Recognition of a Listeria head-tail connector protein by a helical minibinder

The starting design was a helical minibinder of 76 residues, modelled against a head-tail connector protein from Listeria. All structures and effects on binding described here were computed by prediction, and none was measured.

Target sequence: MTNEHKTRIDLATAKEHLKLEHDEDDSIIQNIYLPAAEQEIVGAVTLEYESPFFDDNAVFKIATLLLLSSNYENRKATSLQKQNEVPFALISYIQRLRGDYKKWTLKNSQIE

Starting binder sequence: SDEDDDSEEGLSIDYQIRRFKKYAKLLKDEKLKKRVEDLIELHEENKEDIKESYAYLRLIQRAVRSARRQARRENQ

Predicted starting complex, target first:
Amino acid sequence: MTNEHKTRIDLATAKEHLKLEHDEDDSIIQNIYLPAAEQEIVGAVTLEYESPFFDDNAVFKIATLLLLSSNYENRKATSLQKQNEVPFALISYIQRLRGDYKKWTLKNSQIE
Amino acid sequence: SDEDDDSEEGLSIDYQIRRFKKYAKLLKDEKLKKRVEDLIELHEENKEDIKESYAYLRLIQRAVRSARRQARRENQ
């Protein structure tokens, strides 16, 4: 098995969020920016990186896509500073995800 | 200021909260100021829960950097 990344958000969804009409960055988005954004959001919530809690979770998708767009656009304009509310929104989503994760783990502790 | 270096040495939660407070006092945008003040209070009360999550601390650091940029813009 190769070192292929696996992401919960597909490339098409990521490109739609970035409003990209070209394919020039598909490889770096799919293999670097998107996996990194997912891992950062998951890691802010739990060390259980493979948890199914994040599968099909809308808040996780929003937080990840917001971080992805921040990282991707920041790469292109590293010398420019703009007003940016993205980090505050990310923290709010993470607080919600941490609360939801705790509830989810308590519910699933009954499954043994 | 040289204290705005965002190296890994500045990744402690106490340091980030201190920076948040510094920039919150300088903010004029009332919505953003309120959000930052709420985050300061939340993170002061939960420091022990989050200090071991480097991914979360990096997200806090991004928020501190954003507050700094806004404060500098508002006070030019």
């Amino acid at each position: 098995m190769t070192n292929e990344h696996k992401t919960r958000i597909d490339l098409a969804t990521a490109k739609e969020h970035l409003k990209l009409e070209h394919d020039e960055d598909d490889s770096i988005i799919q293999n670097i920016y998107l996996p990194a954004a997912e891992q950062e959001i998951v890691g802010a919530v739990t060390l259980e990186y493979e948890s199914p809690f994040f599968d099909d979770n809308a808040v996780f998708k929003i937080a990840t896509l917001l971080l992805l767009s921040s990282n991707y656009e920041n790469r292109k304009a590293t010398s420019l500073q703009k007003q940016n509310e993205v980090p505050f929104a990310l923290i709010s989503y993470i607080q919600r995800l941490r609360g939801d994760y705790k509830k989810w783990t308590l519910k699933n502790s009954q499954i043994e | 200021s040289d204290e705005d270096d965002d190296s890994e040495e500045g990744l402690s939660i106490d340091y980030q909260i201190r920076r948040f407070k510094k920039y919150a006092k300088l903010l004029k945008d009332e919505k953003l100021k309120k959000r930052v003040e709420d985050l300061i209070e939340l993170h002061e009360e939960n420091k022990e829960d989050i200090k071991e999550s480097y991914a979360y601390l990096r997200l806090i650091q991004r928020a501190v950097r954003s507050a700094r940029r806004q404060a500098r813009r508002e006070n030019q």

The binder presented mainly its third and fourth helices. Its Phe20, Leu32, Val36, Leu39, Ala63 and Ala67 gathered around target Phe88, while its Tyr56 lay against target Ala44, Ile91, Ile94 and Arg98. Binder Arg35 formed a salt bridge with target Glu85, and binder Arg62 a hydrogen bond with target Asn71. Each mutant was made from the best binder so far, called the parent.

1. Arg35→Glu/Tyr56→Phe/Ser66→Arg altered the salt bridge to target Glu85 and the residues hydrogen-bonded to target Gln95 and the Asn84 backbone. The mutant ranked far worse than the starting design. It could not be placed reliably on the target, so no individual mutation could be blamed.

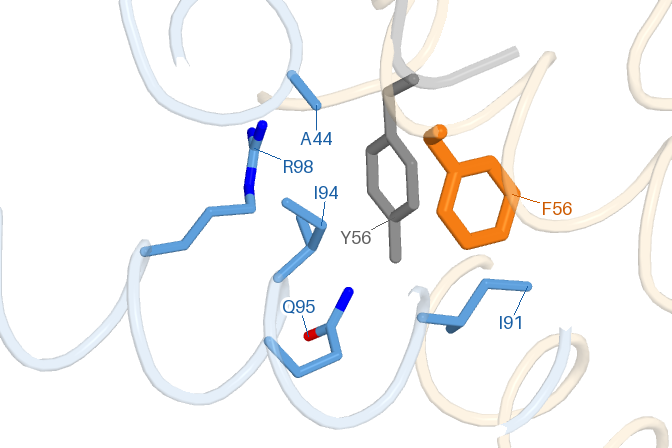
Tyr56→Phe overlaid on the parent's pose near target Ile91, Ile94 and Gln95, with the old side chain gray, the new one orange and target residues blue. Each close-up shows one of several predicted models, with close polar atoms joined by dashes; some don't hold up in repeat predictions, and the text doesn't count them.

2. Arg35→Glu/Ala63→Ser/Ser66→Arg changed residues bordering target Phe88, with Ala63 and Ser66 also meeting target Pro87. It came out far behind in the prediction, with no dependable binding geometry. Placing an acid where Arg35 had paired with target Glu85 may have been costly in this parent.

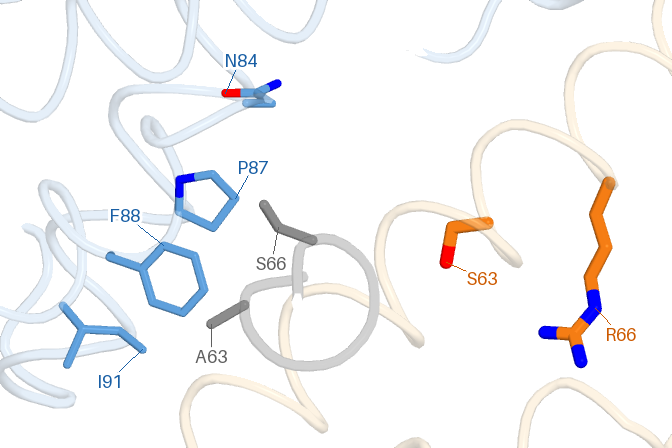
Ala63→Ser/Ser66→Arg overlaid on the parent's pose beside target Asn84, Pro87 and Phe88.

3. Val36→Leu/Ser53→Ala/Tyr56→Asn/Gln70→Gly replaced a neighbor of target Phe88, a loop serine bonded to the target Gly43 backbone, the tyrosine against target Ile94, and a glutamine without a regular partner. The result ranked far worse, and its placement was uncertain. Loss of the aromatic ring was one plausible cause, and glycine may also have loosened helix 4.

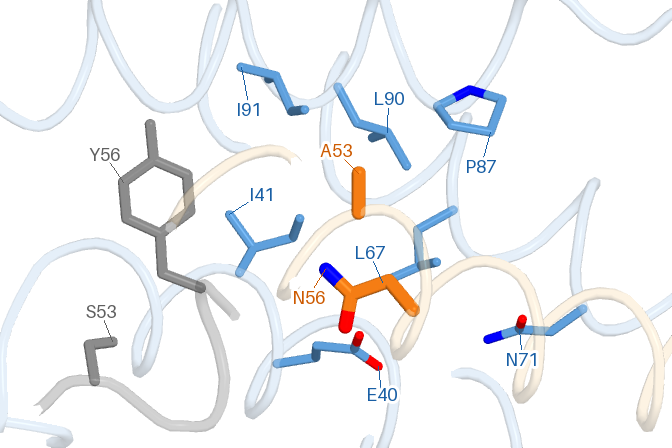
Tyr56→Asn/Ser53→Ala superimposed on the parent's pose, with target Glu40, Leu67 and Ile91.

4. Tyr56→Phe/Arg65→Asn/Gln70→Ile removed the hydroxyl bonded to target Gln95 and changed two helix 4 residues that lacked lasting contacts. This mutant came out ahead and became the parent. Phe56 kept the ring's packing, and Ile70 reached target Asn84 and Phe88. Binder Phe20 and His43 now met target Ile91, although the hydrogen bonds to target Gly43 and Asn71 were lost. Added nonpolar contact probably outweighed those losses.

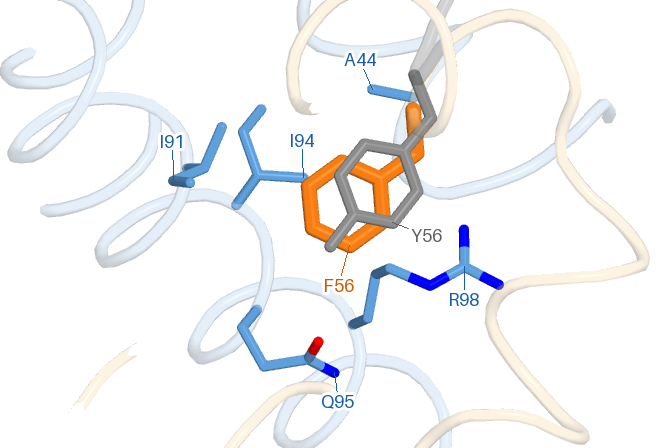
Tyr56→Phe among target Ala44, Ile91, Ile94, Gln95 and Arg98.

5. Arg19→Met/Ser66→Arg exchanged a helix 2 residue outside the interface and the serine that touched target Pro87 and bonded to the Asn84 backbone. It ranked far better, and both mutations were carried forward. Arg66 lay against target Phe88 and formed a salt bridge with Glu85, while binder Arg62 settled along target Asn84 to Val86. Met19 found no partner, so the likelier contributor was Arg66, long enough to cover a ring and reach an acid.

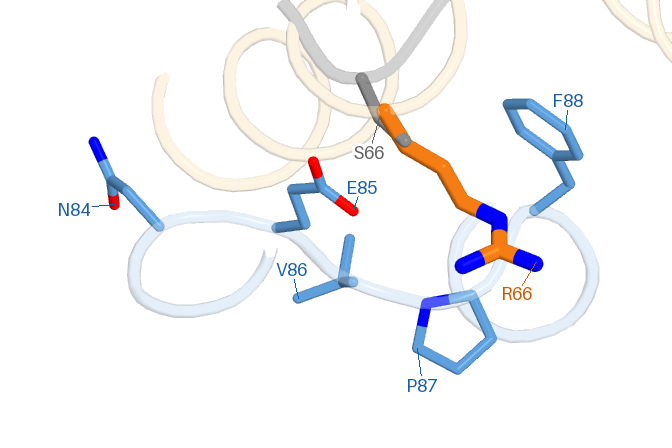
Ser66→Arg beside the target stretch from Asn84 to Phe88.

6. Glu8→Pro/Gln16→Phe/Glu30→Lys changed residues in helices 1, 2 and 3, none in regular contact with the target. The prediction put it far behind the parent. The new residues also stayed out of the interface, but binder Asp49 lost its salt bridge and backbone hydrogen bond to target Arg98, and binder Leu32 gained contact with target Asn84 and Glu85. The effect was presumably indirect, perhaps through proline disturbing helix 1.

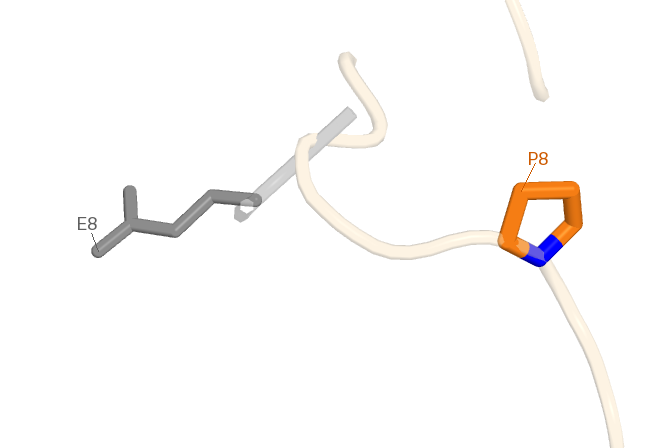
Glu8→Pro with the parent overlaid on the mutant's pose and no target residue near enough to draw.

7. Phe20→Val/Arg66→Lys shortened a residue that grazed target Phe88 and replaced the arginine paired with target Glu85. It ranked far worse, and no convincing complex emerged. Keeping the positive charge was not enough, suggesting that the guanidinium group, the Phe20 ring or both mattered.

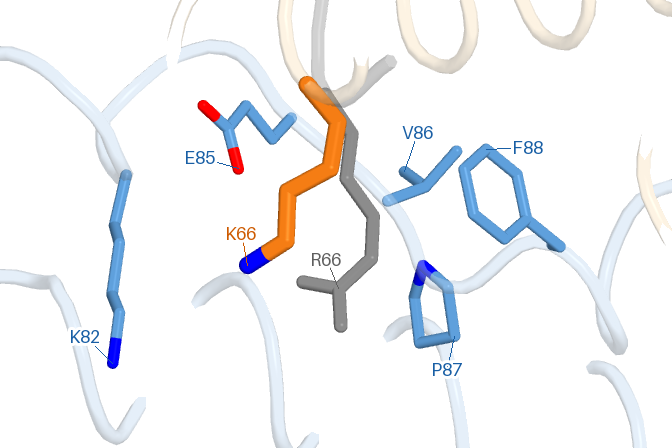
Arg66→Lys overlaid on the parent's pose near target Glu85, Pro87 and Phe88.

8. Ala55→Ile/Phe56→Asp altered the start of helix 4, where the alanine brushed target Gly43 and Ala44 and the ring lay against target Ile91 and Ile94. The mutant came out far behind, without a settled position. A carboxylate would be expected to pay heavily for shedding water on this largely nonpolar patch.

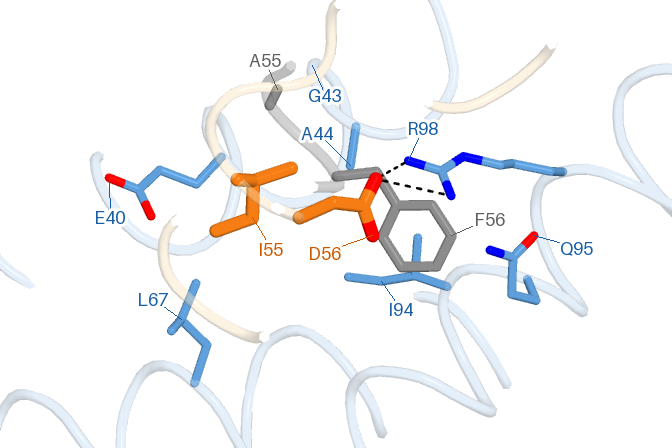
Ala55→Ile/Phe56→Asp with target Gly43, Ala44, Ile94 and Arg98.

9. Phe56→Ile/Arg69→Asp replaced the same ring and a helix 4 arginine that touched target Gln81 and paired with Glu85. This combination ranked far worse. Its contacts could not be assigned, but aspartate may have repelled target Glu85, and branched isoleucine may have substituted poorly for a flat ring.

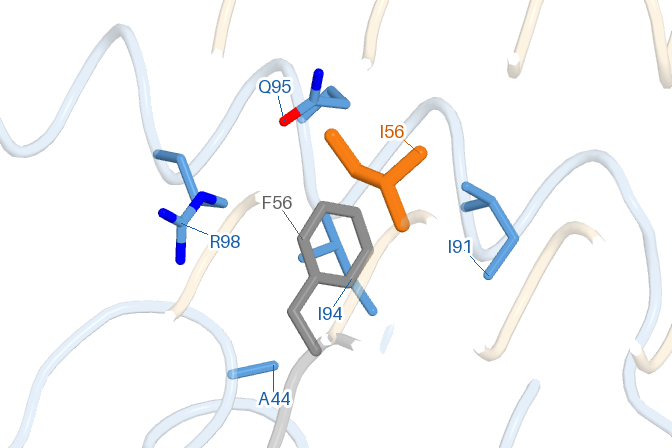
Phe56→Ile superimposed on the parent's pose among target Ala44, Ile91 and Ile94.

10. Phe20→Leu/Leu32→Tyr/Lys51→Val changed two neighbors of target Phe88 and an unengaged lysine in helix 3. It fell far behind in the prediction. Tyr32 still met target Phe88, but Leu20 did not. The Val51 backbone bonded to target Arg98, while binder Asp49 lost its links to that arginine, possibly an unfavorable exchange.

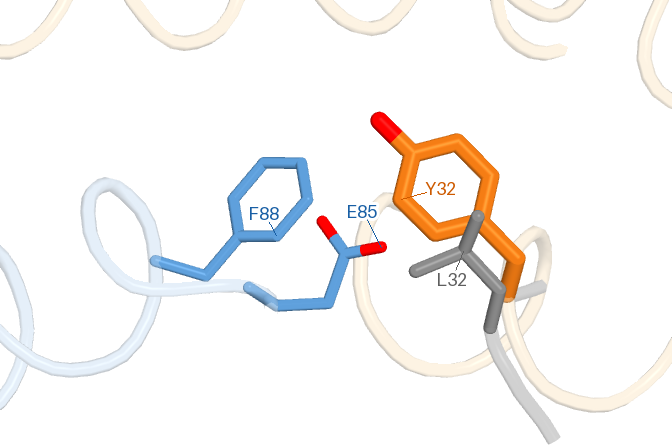
Leu32→Tyr beside target Glu85 and Phe88.

11. His43→Leu/Phe56→Tyr replaced a helix 3 histidine that skimmed target Ile91 and restored the hydroxyl to the ring beside target Gln95. The mutant ranked far worse. Leu43 rested on target Ile91, and Tyr56 hydrogen-bonded to target Gln95 and the Ile91 backbone, yet binder Arg62 left target Asn84 to Val86. The new contacts may have come at the price of fit along that stretch.

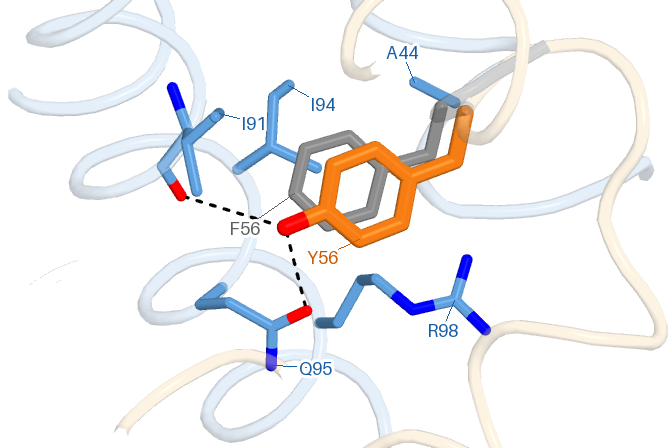
Phe56→Tyr among target Ala44, Ile91, Ile94, Gln95 and Arg98.

12. Asn46→Arg/Leu59→Phe/Ala63→Ser/Asn65→Leu affected, in order, a light contact with target Gln95, packing against target Glu40, packing against target Phe88 and Ile91, and a hydrogen bond to the target Asn84 backbone. It came out far behind, and its orientation was unresolved. Crowding at position 59, polarity at 63 or loss of the amide at 65 could each have contributed.

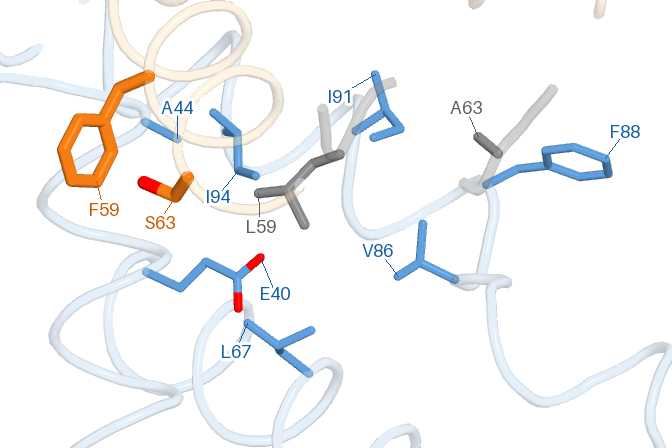
Leu59→Phe/Ala63→Ser overlaid on the parent's pose near target Glu40, Leu67, Phe88 and Ile91.

13. In Ser7→Thr/Leu32→Tyr/His43→Leu/Lys51→Ile, the old serine and lysine had no consistent partners, whereas Leu32 met target Phe88 and His43 just reached target Ile91. The mutant ranked far worse and gave no trustworthy arrangement. The parent's contacts did not explain so large a decline.

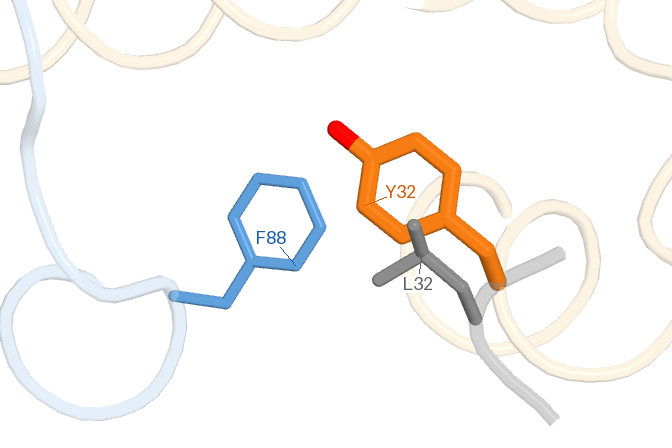
Leu32→Tyr next to target Phe88.

14. Phe20→Ile/Ala55→Glu changed residues in glancing contact with the target, the former at Phe88 and the latter at Gly43 and Ala44. The prediction placed it far behind, with no clear docking mode. Glutamate may have been too large or polar beside that target helix, or Phe20 may have supported the binder's own fold.

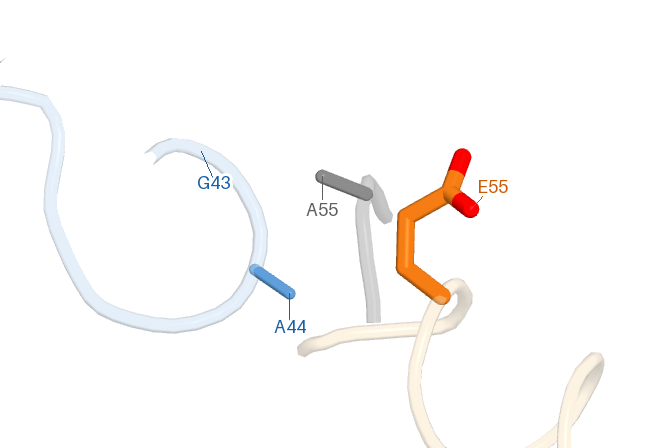
Ala55→Glu superimposed on the parent's pose beside target Gly43 and Ala44.

15. Leu39→Gln/Phe56→Ser/Ile60→Tyr/Arg66→Lys replaced hydrophobic residues around target Ile91, together with the arginine at target Glu85 and Phe88. It ranked far worse. No reliable interface was modelled, probably because much of the binder's nonpolar face had become polar.

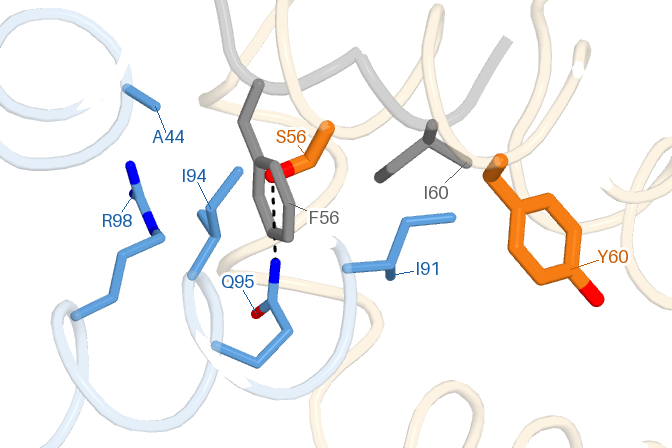
Phe56→Ser/Ile60→Tyr with target Ala44, Ile91, Ile94 and Gln95.

16. Leu32→Tyr/Phe56→Leu exchanged a leucine on target Phe88 and the ring lying between target Ala44, Ile94 and Arg98. The pair came out far behind and could not be positioned with confidence. As in mutant 9, hydrophobicity alone seemed insufficient at position 56, although neither mutant isolated that change.

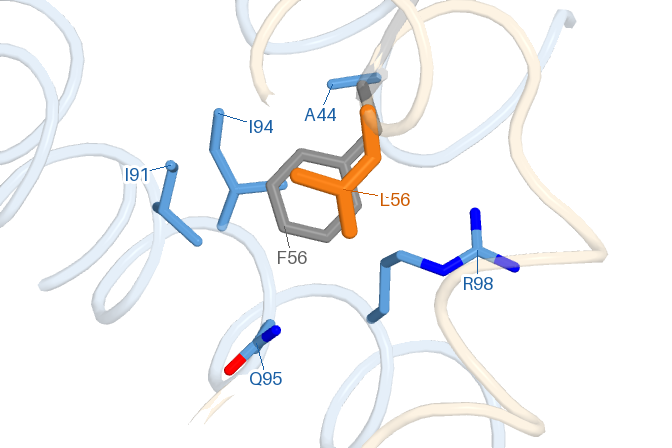
Phe56→Leu among target Ala44, Ile91, Ile94 and Arg98.

17. Asp14→Asn/Leu32→Tyr/Arg35→Glu/Glu41→Lys altered helices 2 and 3, where only Leu32 among these residues consistently touched the target, at Phe88. The mutant ranked better and became the parent. Glu35 lay against target Phe88, Tyr32 grazed it, and Asn14 and Lys41 stayed outside the interface. Arg35 had already lost the salt bridge it made in the starting design, which may explain why its charge reversal was tolerated here. The contacts did not clearly account for the gain.

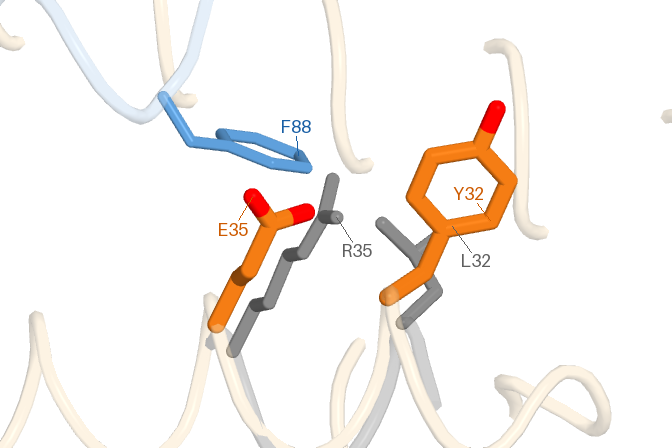
Leu32→Tyr/Arg35→Glu around target Phe88.

18. Ile50→Glu/Arg69→Lys changed a helix 3 residue in slight contact with target Gln95 and Arg98, and the arginine spanning target Gln81 and Glu85. It came out far behind the new parent, with an ill-defined complex. Lysine may have lacked arginine's reach and hydrogen-bonding geometry, or the added acid may have disturbed the end of helix 3.

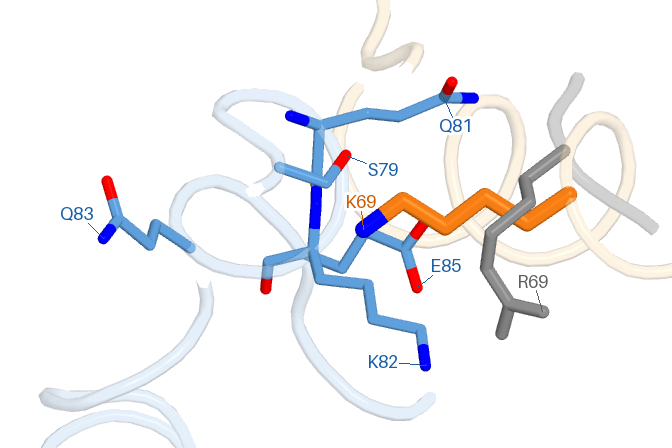
Arg69→Lys overlaid on the parent's pose near target Gln81, Lys82 and Glu85.

19. Glu35→Leu/Leu39→Tyr/Leu59→Ile/Ala67→Leu changed residues on target Phe88 at positions 35, 39 and 67, along with the leucine against target Glu40 and Leu67. It ranked far worse. Leu35 stayed on target Phe88, but Tyr39 left it and hydrogen-bonded to target Ser92, and the binder's new Leu67 had no lasting contact. Ile59 shifted to target Leu90 and Ile94. Although binder Ala63 gained contact with target Phe88, the bulkier residues probably distorted the pocket around that ring.

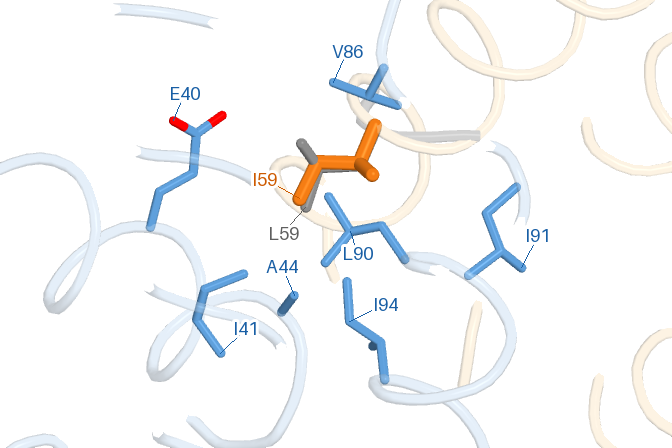
Leu59→Ile with target Glu40, Leu90, Ile91 and Ile94.

The best design overall was mutant 17, which ranked far better than the start and had a confidently predicted interface. It carried Asp14→Asn/Arg19→Met/Leu32→Tyr/Arg35→Glu/Glu41→Lys/Tyr56→Phe/Arg65→Asn/Ser66→Arg/Gln70→Ile.

Final binder sequence: SDEDDDSEEGLSINYQIRMFKKYAKLLKDEKYKKEVEDLIKLHEENKEDIKESYAFLRLIQRAVNRARRIARRENQ

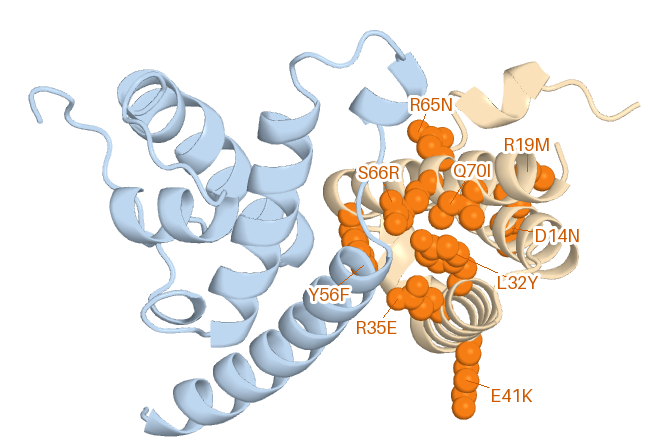
The final complex, with the target pale blue, the binder pale orange and side chains that differ from the start as orange spheres.

The predictions favored a close, mostly nonpolar enclosure for target Phe88 and Ile91, built from binder Val36, Leu39, Ile60 and Ile70, with small alanines at 63 and 67. They also favored phenylalanine at binder position 56, against target Ala44 and the helix bearing Ile94 and Arg98. Polar contacts flanked this core. On one side, binder arginines at 62, 66 and 69 gathered around target Glu85, with Arg69 forming a salt bridge to it and Arg62 another to target Glu40, while binder Asn65 bonded to the target Asn84 backbone. On the other, binder Asp49 paired with target Arg98 and Lys102.

Because mutations always came in groups, the preferences at single positions remain inferences. Within that limit, the predictions argued against polar or aliphatic replacements for binder Phe56, smaller residues at 20, lysine at 66 or 69, an acid at 69, extra bulk at 39, 55 or 67, and changes that drew Asp49 or Arg62 away from their partners on the target.